# Shaping a minibinder against a PemK/MazF family toxin

A phenylalanine on a loop of the target offers its aromatic ring amid polar and charged neighbours, with a hydrophobic stretch of helix nearby. The target is a PemK/MazF family toxin from a type II toxin-antitoxin system, and its partner here is a 93-residue minibinder. Nothing was measured: the structures and the effects on binding are all computer predictions.

Target sequence: MRGEVFRLRASRGSRGHEQSGSRYAVVVQSDQLPLSTWVVAPTSTSARPASFRPEVAIGGVSTRVLAEQAAAVDPGRLGKSVGFLGFDEMHRVDAAMRIVFAL

Starting binder: SEKIVRLRTPAEQAQVWKELIELYVKDRALARRLAGYARRALEREVDGTATLEVPESDIEAYRRVLEHGNFPFAVRISLRSLIRALEAARAAQ

Predicted complex (target, then binder):
Amino acid sequence: MRGEVFRLRASRGSRGHEQSGSRYAVVVQSDQLPLSTWVVAPTSTSARPASFRPEVAIGGVSTRVLAEQAAAVDPGRLGKSVGFLGFDEMHRVDAAMRIVFAL
Amino acid sequence: SEKIVRLRTPAEQAQVWKELIELYVKDRALARRLAGYARRALEREVDGTATLEVPESDIEAYRRVLEHGNFPFAVRISLRSLIRALEAARAAQ
């Protein structure tokens, strides 16, 4: 569901070429399309700040949603759901997505 | 669905380009110059008297970064919009 937060499946043994410190994915897919693919934005506690990287709290830990790294992913890459972003948090993620994707 | 027309001010657009360049262009000297060009390209679109001089060597260097860099989809699209603006500005001079 939009705004739902999942753990990213750990593939540490497969190399660390993905952004370091990213532990979660936020579902950001549009409500315009009934999609079977999941479009998510990763999170990172170590990411540099940017106007399109809103801060949110996941599990009591502040992190940044990397809106510019949103991508369609295979659901098999997603681990457990850990809940949803709050309305204000998701609103800021929406604004970041619009900035990055020029919507 | 809101009809959010692409109403980014030149300053907002330049800030997005600047931040993406700083995050994704590894050559720091080129990145700094590109950020300057991005701001001036937008000033030129708003104020037709603003000048923008972009050396051909920087256009070529940036083009190679885009061709060989590994970027998230949205980032690649946004960085391509910048090179198009720079190429158009250079062709007009």
């Amino acid at each position: 569901m939009r705004g739902e937060v999942f753990r990213l499946r750990a593939s540490r043994g497969s190399r660390g070429h993905e952004q370091s410190g990213s532990r979660y994915a936020v579902v950001v897919q549009s409500d315009q399309l009934p999609l079977s693919t999941w479009v998510v934005a990763p999170t990172s506690t170590s990411a540099r700040p940017a106007s399109f990287r809103p801060e949110v709290a996941i599990g009591g830990v502040s992190t940044r949603v990397l809106a510019e790294q949103a991508a369609a992913v295979d659901p098999g890459r997603l681990g457990k759901s850990v809940g949803f972003l709050g309305f204000d948090e998701m609103h800021r993620v929406d604004a970041a997505m619009r900035i990055v994707f020029a919507l | 669905s809101e009809k959010i027309v692409r109403l980014r001010t030149p300053a907002e657009q330049a800030q997005v380009w600047k931040e993406l360049i700083e995050l994704y262009v590894k050559d720091r000297a080129l990145a700094r110059r590109l950020a300057g060009y991005a701001r001036r390209a937008l000033e030129r679109e708003v104020d037709g008297t603003a000048t923008l001089e972009v050396p051909e060597s920087d256009i070529e260097a940036y083009r190679r970064v885009l061709e060989h860099g590994n970027f998230p989809f949205a980032v690649r699209i946004s960085l391509r919009s910048l090179i198009r603006a720079l190429e158009a500005a250079r062709a007009a001079q």

That phenylalanine is target F52. Binder helix 1 lies against it and reaches target E68, Q69 and I99, while binder helix 4 meets target E68 and F101. Each candidate edits the template, meaning the best binder so far, and its edits carry forward only if it becomes the new template.

## Helix 1 and the target loops

Candidate 1: what do R8E, E19A and L23H do? Binder R8 hydrogen-bonds to the backbone of target I99, E19 bonds to target S51, and L23 rests against target R48, F52 and R53.

Result: Computed binding goes down sharply, and no reliable pose emerges. Lost hydrogen bonds and a more polar neighbour for target F52 could both contribute.

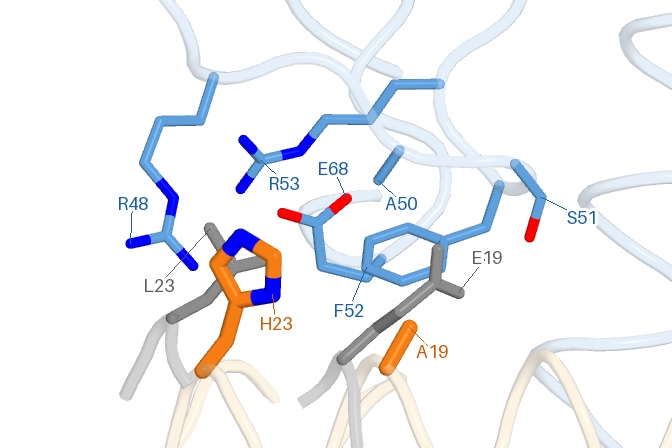
L23H and E19A near target R48, S51 and F52, with old side chains gray, new ones orange and target residues blue. Dashes in these pictures mark polar contacts in a single prediction; the text goes by what most predictions agree on, which may be fewer bonds.

Candidate 2: what follows from E19Q and I21L? Binder E19 lies along target A50, S51 and F52, whereas I21 has no lasting target contact.

Result: Predicted affinity falls. Q19 still bonds to target S51 and L21 makes no steady contact, but the pose shifts, breaking hydrogen bonds to target I99 and R48. The charge at position 19 may matter.

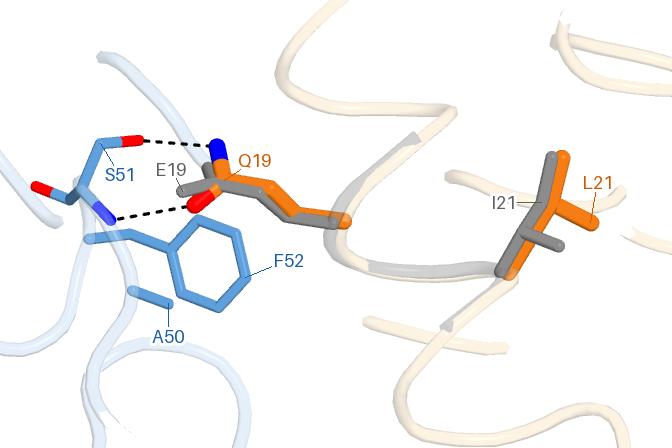
E19Q and I21L, shown with target A50, S51 and F52.

Candidate 3: how do R8N, L23F and Y24M fare? Binder R8 touches target I99 and A102, L23 meets the target's F52 loop, and Y24 hydrogen-bonds to target E68 and Q69.

Result: The candidate is predicted to bind much more weakly, and its placement is uncertain. Methionine cannot replace the tyrosine hydroxyl, one of several possible causes.

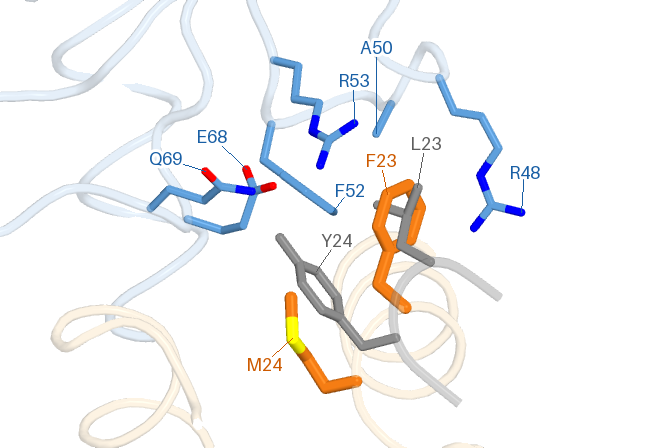
L23F and Y24M beside target R48, F52, E68 and Q69.

Candidate 4: what about L23I and Y24N, where the leucine touches target R48, F52 and R53 and the tyrosine reaches target E68 and Q69?

Result: Predicted affinity falls steeply. In a shifted pose, I23 loses target R53 and N24 has no steady partner. Asparagine is polar but probably too short to stand in for tyrosine.

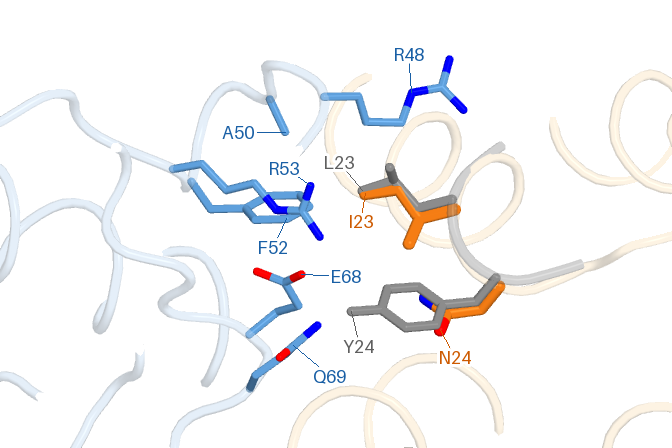
L23I and Y24N among target F52, R53, E68 and Q69.

Candidate 5: what if Y24N comes with V25L and S81M? Of the original residues, only Y24 steadily touches the target, at E68 and Q69.

Result: Again, computed binding goes far down. The binder shifts, and none of the new side chains holds a contact. The shared loss of tyrosine is the likeliest explanation.

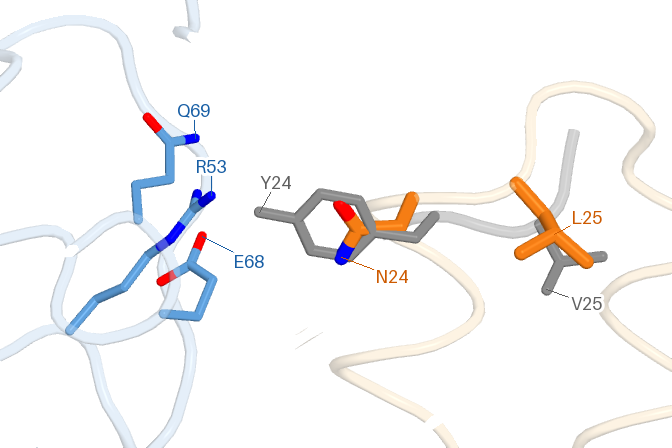
Y24N and V25L with target R53, E68 and Q69.

Candidate 6: what happens with V16A and E19D? Binder V16 leans on target I99, and E19 bonds to the backbone and side chain of target S51.

Result: Predicted affinity rises, and this becomes the template. A16 and D19 retain those interactions. The pose shifts, bringing binder F73 and I77 onto target F101 and binder A74 onto target E68, while hydrogen bonds to target I99 and R48 disappear. Shorter side chains may let helix 4 settle closer.

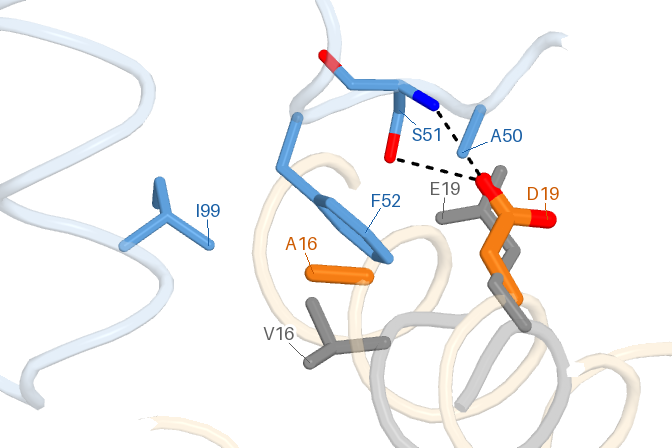
E19D and V16A beside target S51, F52 and I99.

Candidate 7: what is the effect of D19E and R32E? Binder D19 bonds to target S51, while R32, in helix 2, has no steady target partner.

Result: Computed binding goes down. E19 keeps the hydrogen bonds and adds packing against target S51, and E32 stays out of contact. The contacts do not explain the decline.

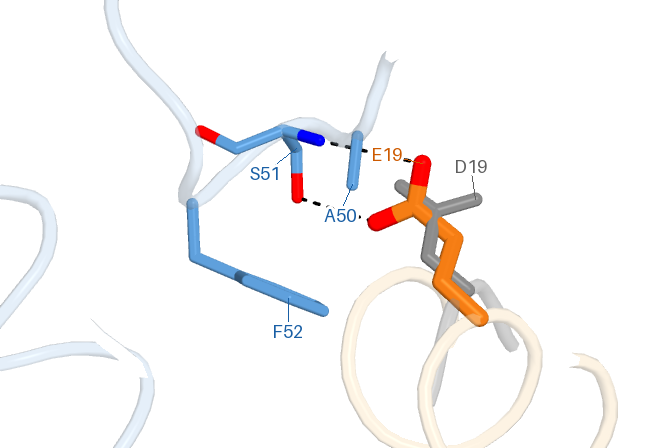
D19E next to target A50, S51 and F52.

## Helices 1 and 4 at the target's C-terminal end

Candidate 8: how does D19E behave alongside K3R and A74V? Binder D19 bonds to target S51, K3 lies off the interface, and A74 touches target E68 and F101.

Result: This candidate is predicted to bind more tightly and becomes the template. V74 additionally reaches target A70 and V100, E19 holds target S51, and R3 remains out of contact. Binder Q13 gains a hydrogen bond to the target I99 backbone, and A16 meets target F52. Valine plausibly fills space that alanine leaves empty, although its effect is not isolated.

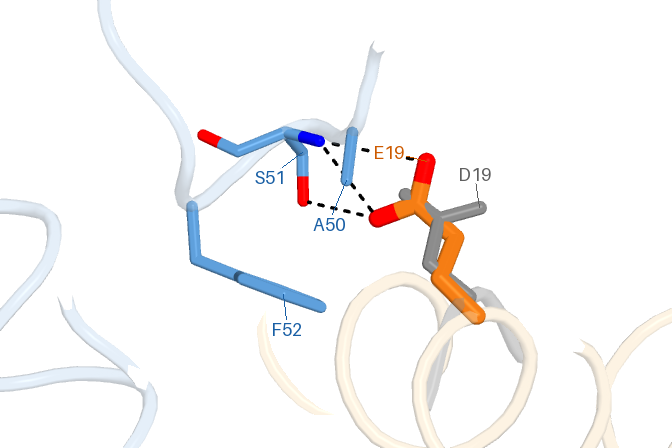
D19E against target A50, S51 and F52.

Candidate 9: what do E12I, Q13K and L23A change? Binder E12 touches target I99, Q13 bonds to that residue's backbone, and L23 covers target R48 and F52.

Result: Predicted affinity falls a long way. I12 still touches target I99, but K13 loses the hydrogen bond and A23 only grazes target R48 and R53. Helix 4 also sheds contacts. Alanine seems too small to cover target F52 from here.

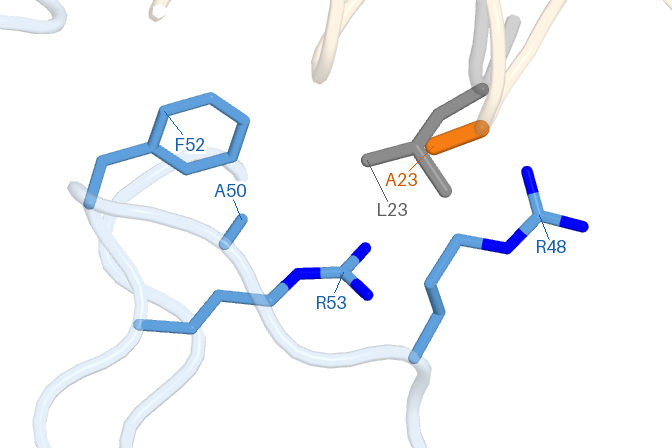
L23A facing target R48, F52 and R53.

Candidate 10: what comes of Q13W, A16W and V74M? Binder Q13 bonds to target I99, A16 touches target F52, and V74 sits among target E68, A70, V100 and F101.

Result: Computed binding goes down heavily. W13 lacks the hydrogen bond, and M74 keeps only target V100 and F101. W16 adds target I99 and V100, yet binder L20 loses target F52 and E68. The added bulk may prop the surfaces apart.

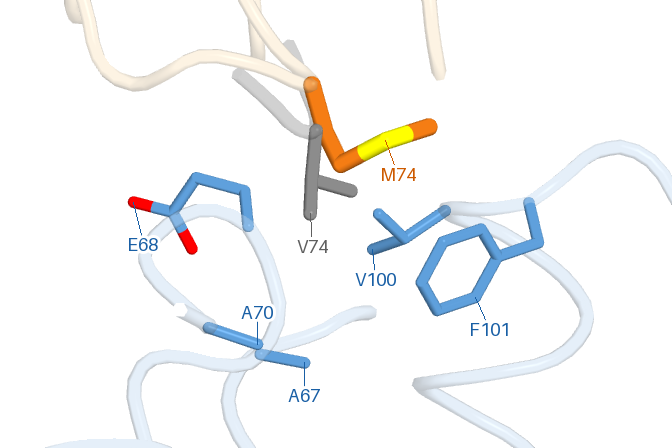
V74M amid target E68, A70, V100 and F101.

Candidate 11: how do E19Q, L20D and S78H play out? Binder E19 bonds to target S51, L20 lies against target F52 and E68, and S78 bonds to the target V100 backbone.

Result: The binder is predicted to bind far more weakly, with no dependable pose. Aspartate between an aromatic ring and a like-charged glutamate is a plausible culprit.

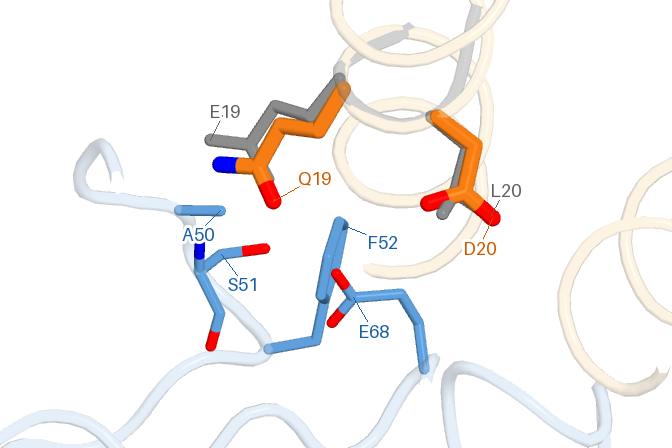
E19Q and L20D laid onto the template's pose, near target S51, F52 and E68.

Candidate 12: what about P72N, V75Y and I77L? Binder P72 skims target E68 and Q69, V75 touches target E68, and I77 meets target F101.

Result: Predicted affinity falls sharply, and the binder has no clear placement. Tyrosine may crowd the target loop, or losing proline may loosen the approach to helix 4.

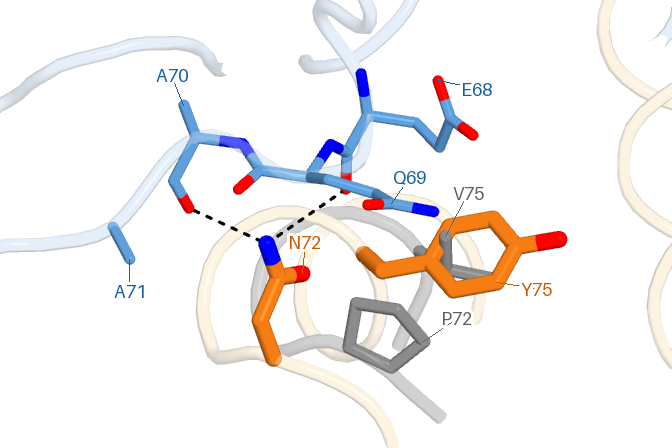
P72N and V75Y by target E68, Q69 and A70.

## Around target F52 and E68

Candidate 13: what do E19K, L20K and Y24I bring? Binder E19 bonds to target S51, L20 touches target F52 and E68, and Y24 bonds to target R53, E68 and Q69.

Result: Computed binding goes down drastically, leaving no trustworthy pose. The lysines may be repelled by target R48 and R53, and an isoleucine side chain cannot hydrogen-bond.

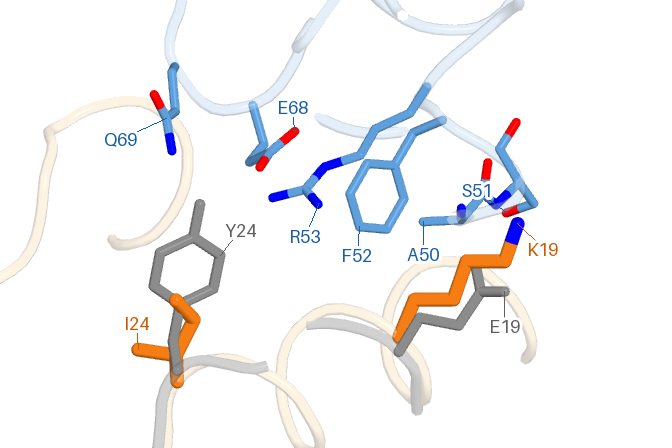
E19K and Y24I overlaid on the template's pose, with target S51, R53, E68 and Q69.

Candidate 14: what happens with A16T and V74A? Binder A16 meets target F52, and V74 spans target E68, A70, V100 and F101.

Result: The candidate is predicted to bind much more weakly. T16 adds target I99, but A74 retains only target F101, and binder E12 and Q13 lose their contacts. This fits a role for valine in bridging the target's loop and helix.

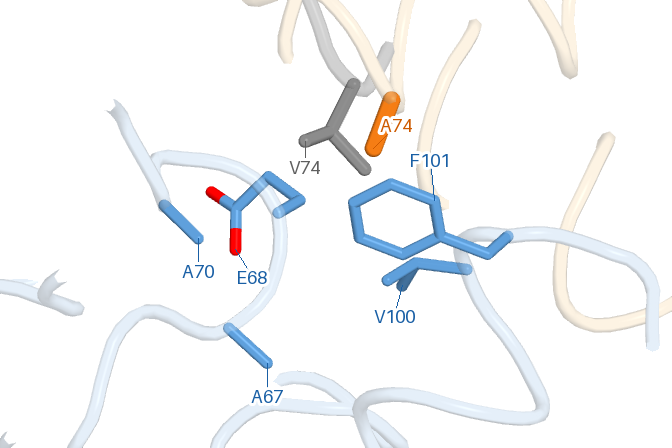
V74A with target E68, A70, V100 and F101.

Candidate 15: and if V74A comes with P72S and V75I? Binder V74 bridges that same patch, P72 brushes target E68 and Q69, and V75 rests on target E68.

Result: Predicted affinity falls greatly. S72 gains a bond to the target E68 backbone and I75 keeps its contact, but A74 misses target A70 and V100, and binder Q13 loses its hydrogen bond. The new bond apparently cannot offset these losses.

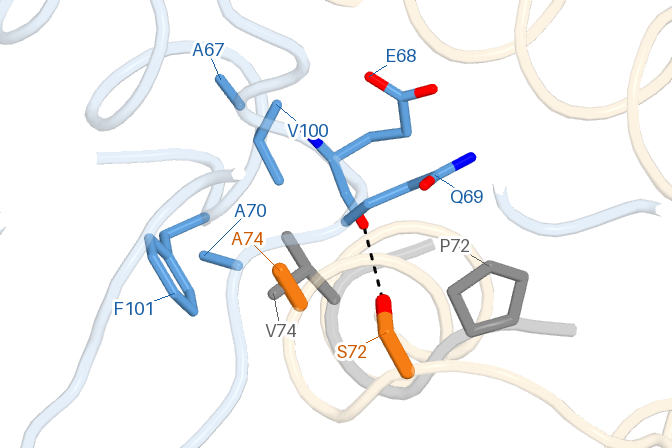
V74A and P72S near target E68, Q69, V100 and F101.

Candidate 16: how do E12L, E19Y and L20V fare? Binder E12 touches target I99, E19 bonds to target S51, and L20 contacts target F52 and E68.

Result: Computed binding goes down. L12 scarcely reaches target I99, Y19 covers the loop without hydrogen bonds, and V20 loses target E68. Binder S78 also releases target V100. Packing alone may be a poor substitute for the polar contacts.

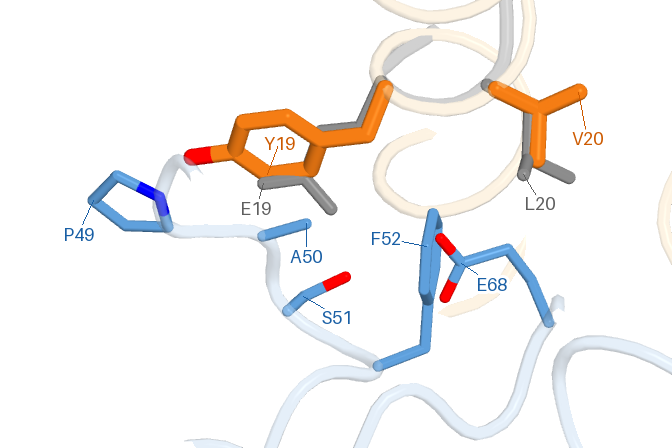
E19Y and L20V beside target S51, F52 and E68.

Candidate 17: what follows from E19Q and V74A, where the glutamate bonds to target S51 and the valine touches target E68, A70, V100 and F101?

Result: This version is predicted to bind far more weakly. Q19 preserves the hydrogen bonds, but A74 makes only glancing contact, and binder E12 and Q13 disengage. Lost charge and lost bulk could each contribute.

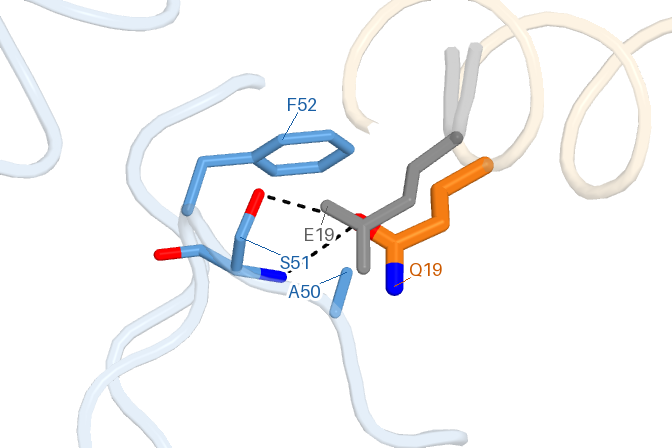
E19Q alongside target A50, S51 and F52.

Candidate 19 is reached by the same template as candidate 18, so each is judged on its own edits.

Candidate 18: what do A16V, E19F and Y24N do? Binder A16 touches target F52, E19 bonds to target S51, and Y24 bonds to target R53, E68 and Q69.

Result: Predicted affinity falls steeply, and no convincing pose forms. Losing the polar anchors on the target's loops is a likely cause.

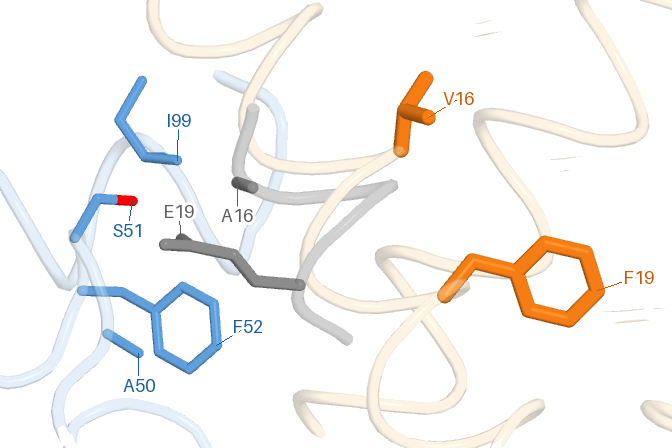
E19F and A16V placed on the template's pose, near target S51, F52 and I99.

Candidate 19: what is the effect of L20I, I77S and S78N? Binder L20 touches target F52 and E68, I77 rests on target F101, and S78 bonds to the target V100 backbone.

Result: Computed binding goes far down. I20 and N78 keep those interactions, but S77 leaves target F101, the pose shifts, and binder E12 and Q13 lose their contacts. Removing hydrophobic cover from target F101 may be responsible.

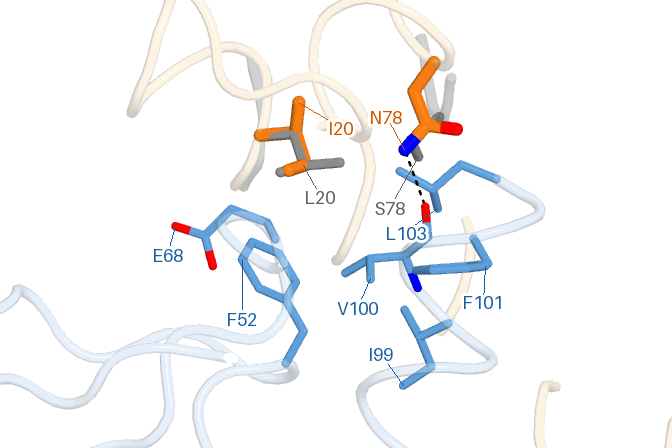
L20I and S78N with target F52, E68, V100 and L103.

## What this target wants from a binder

The best design is candidate 8, which is predicted to bind far more tightly than the start. It carries K3R, V16A and A74V, with position 19 back at glutamate.

Final binder: SERIVRLRTPAEQAQAWKELIELYVKDRALARRLAGYARRALEREVDGTATLEVPESDIEAYRRVLEHGNFPFVVRISLRSLIRALEAARAAQ

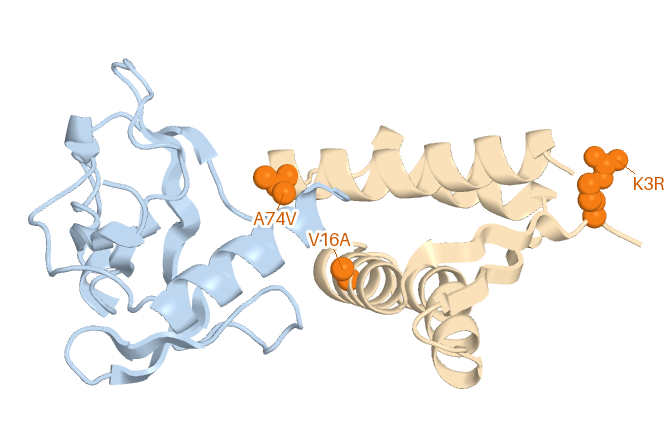
The final complex, with the target pale blue, the binder pale orange and side chains that differ from the start as orange spheres.

Every candidate combines edits, so the preferences at single positions are inferences. On binder helix 1, the predictions favor a small alanine at 16 and leucines at 20 and 23 around target F52. They also favor an acidic residue at 19 to hydrogen-bond with target S51, and a tyrosine at 24 long enough to reach target R53, E68 and Q69. Binder E12 and Q13 extend the interface to target I99.

On binder helix 4, the predictions favor valine at 74 to bridge target E68, A70, V100 and F101. Valine at 75 and isoleucine at 77 add packing, and serine at 78 bonds to the target V100 backbone.

The predictions disfavor combinations that put a charge at binder position 20, remove the acid at 19 or the tyrosine at 24, shrink 23, 74 or 77, or crowd 13, 16 and 75 with large aromatic rings.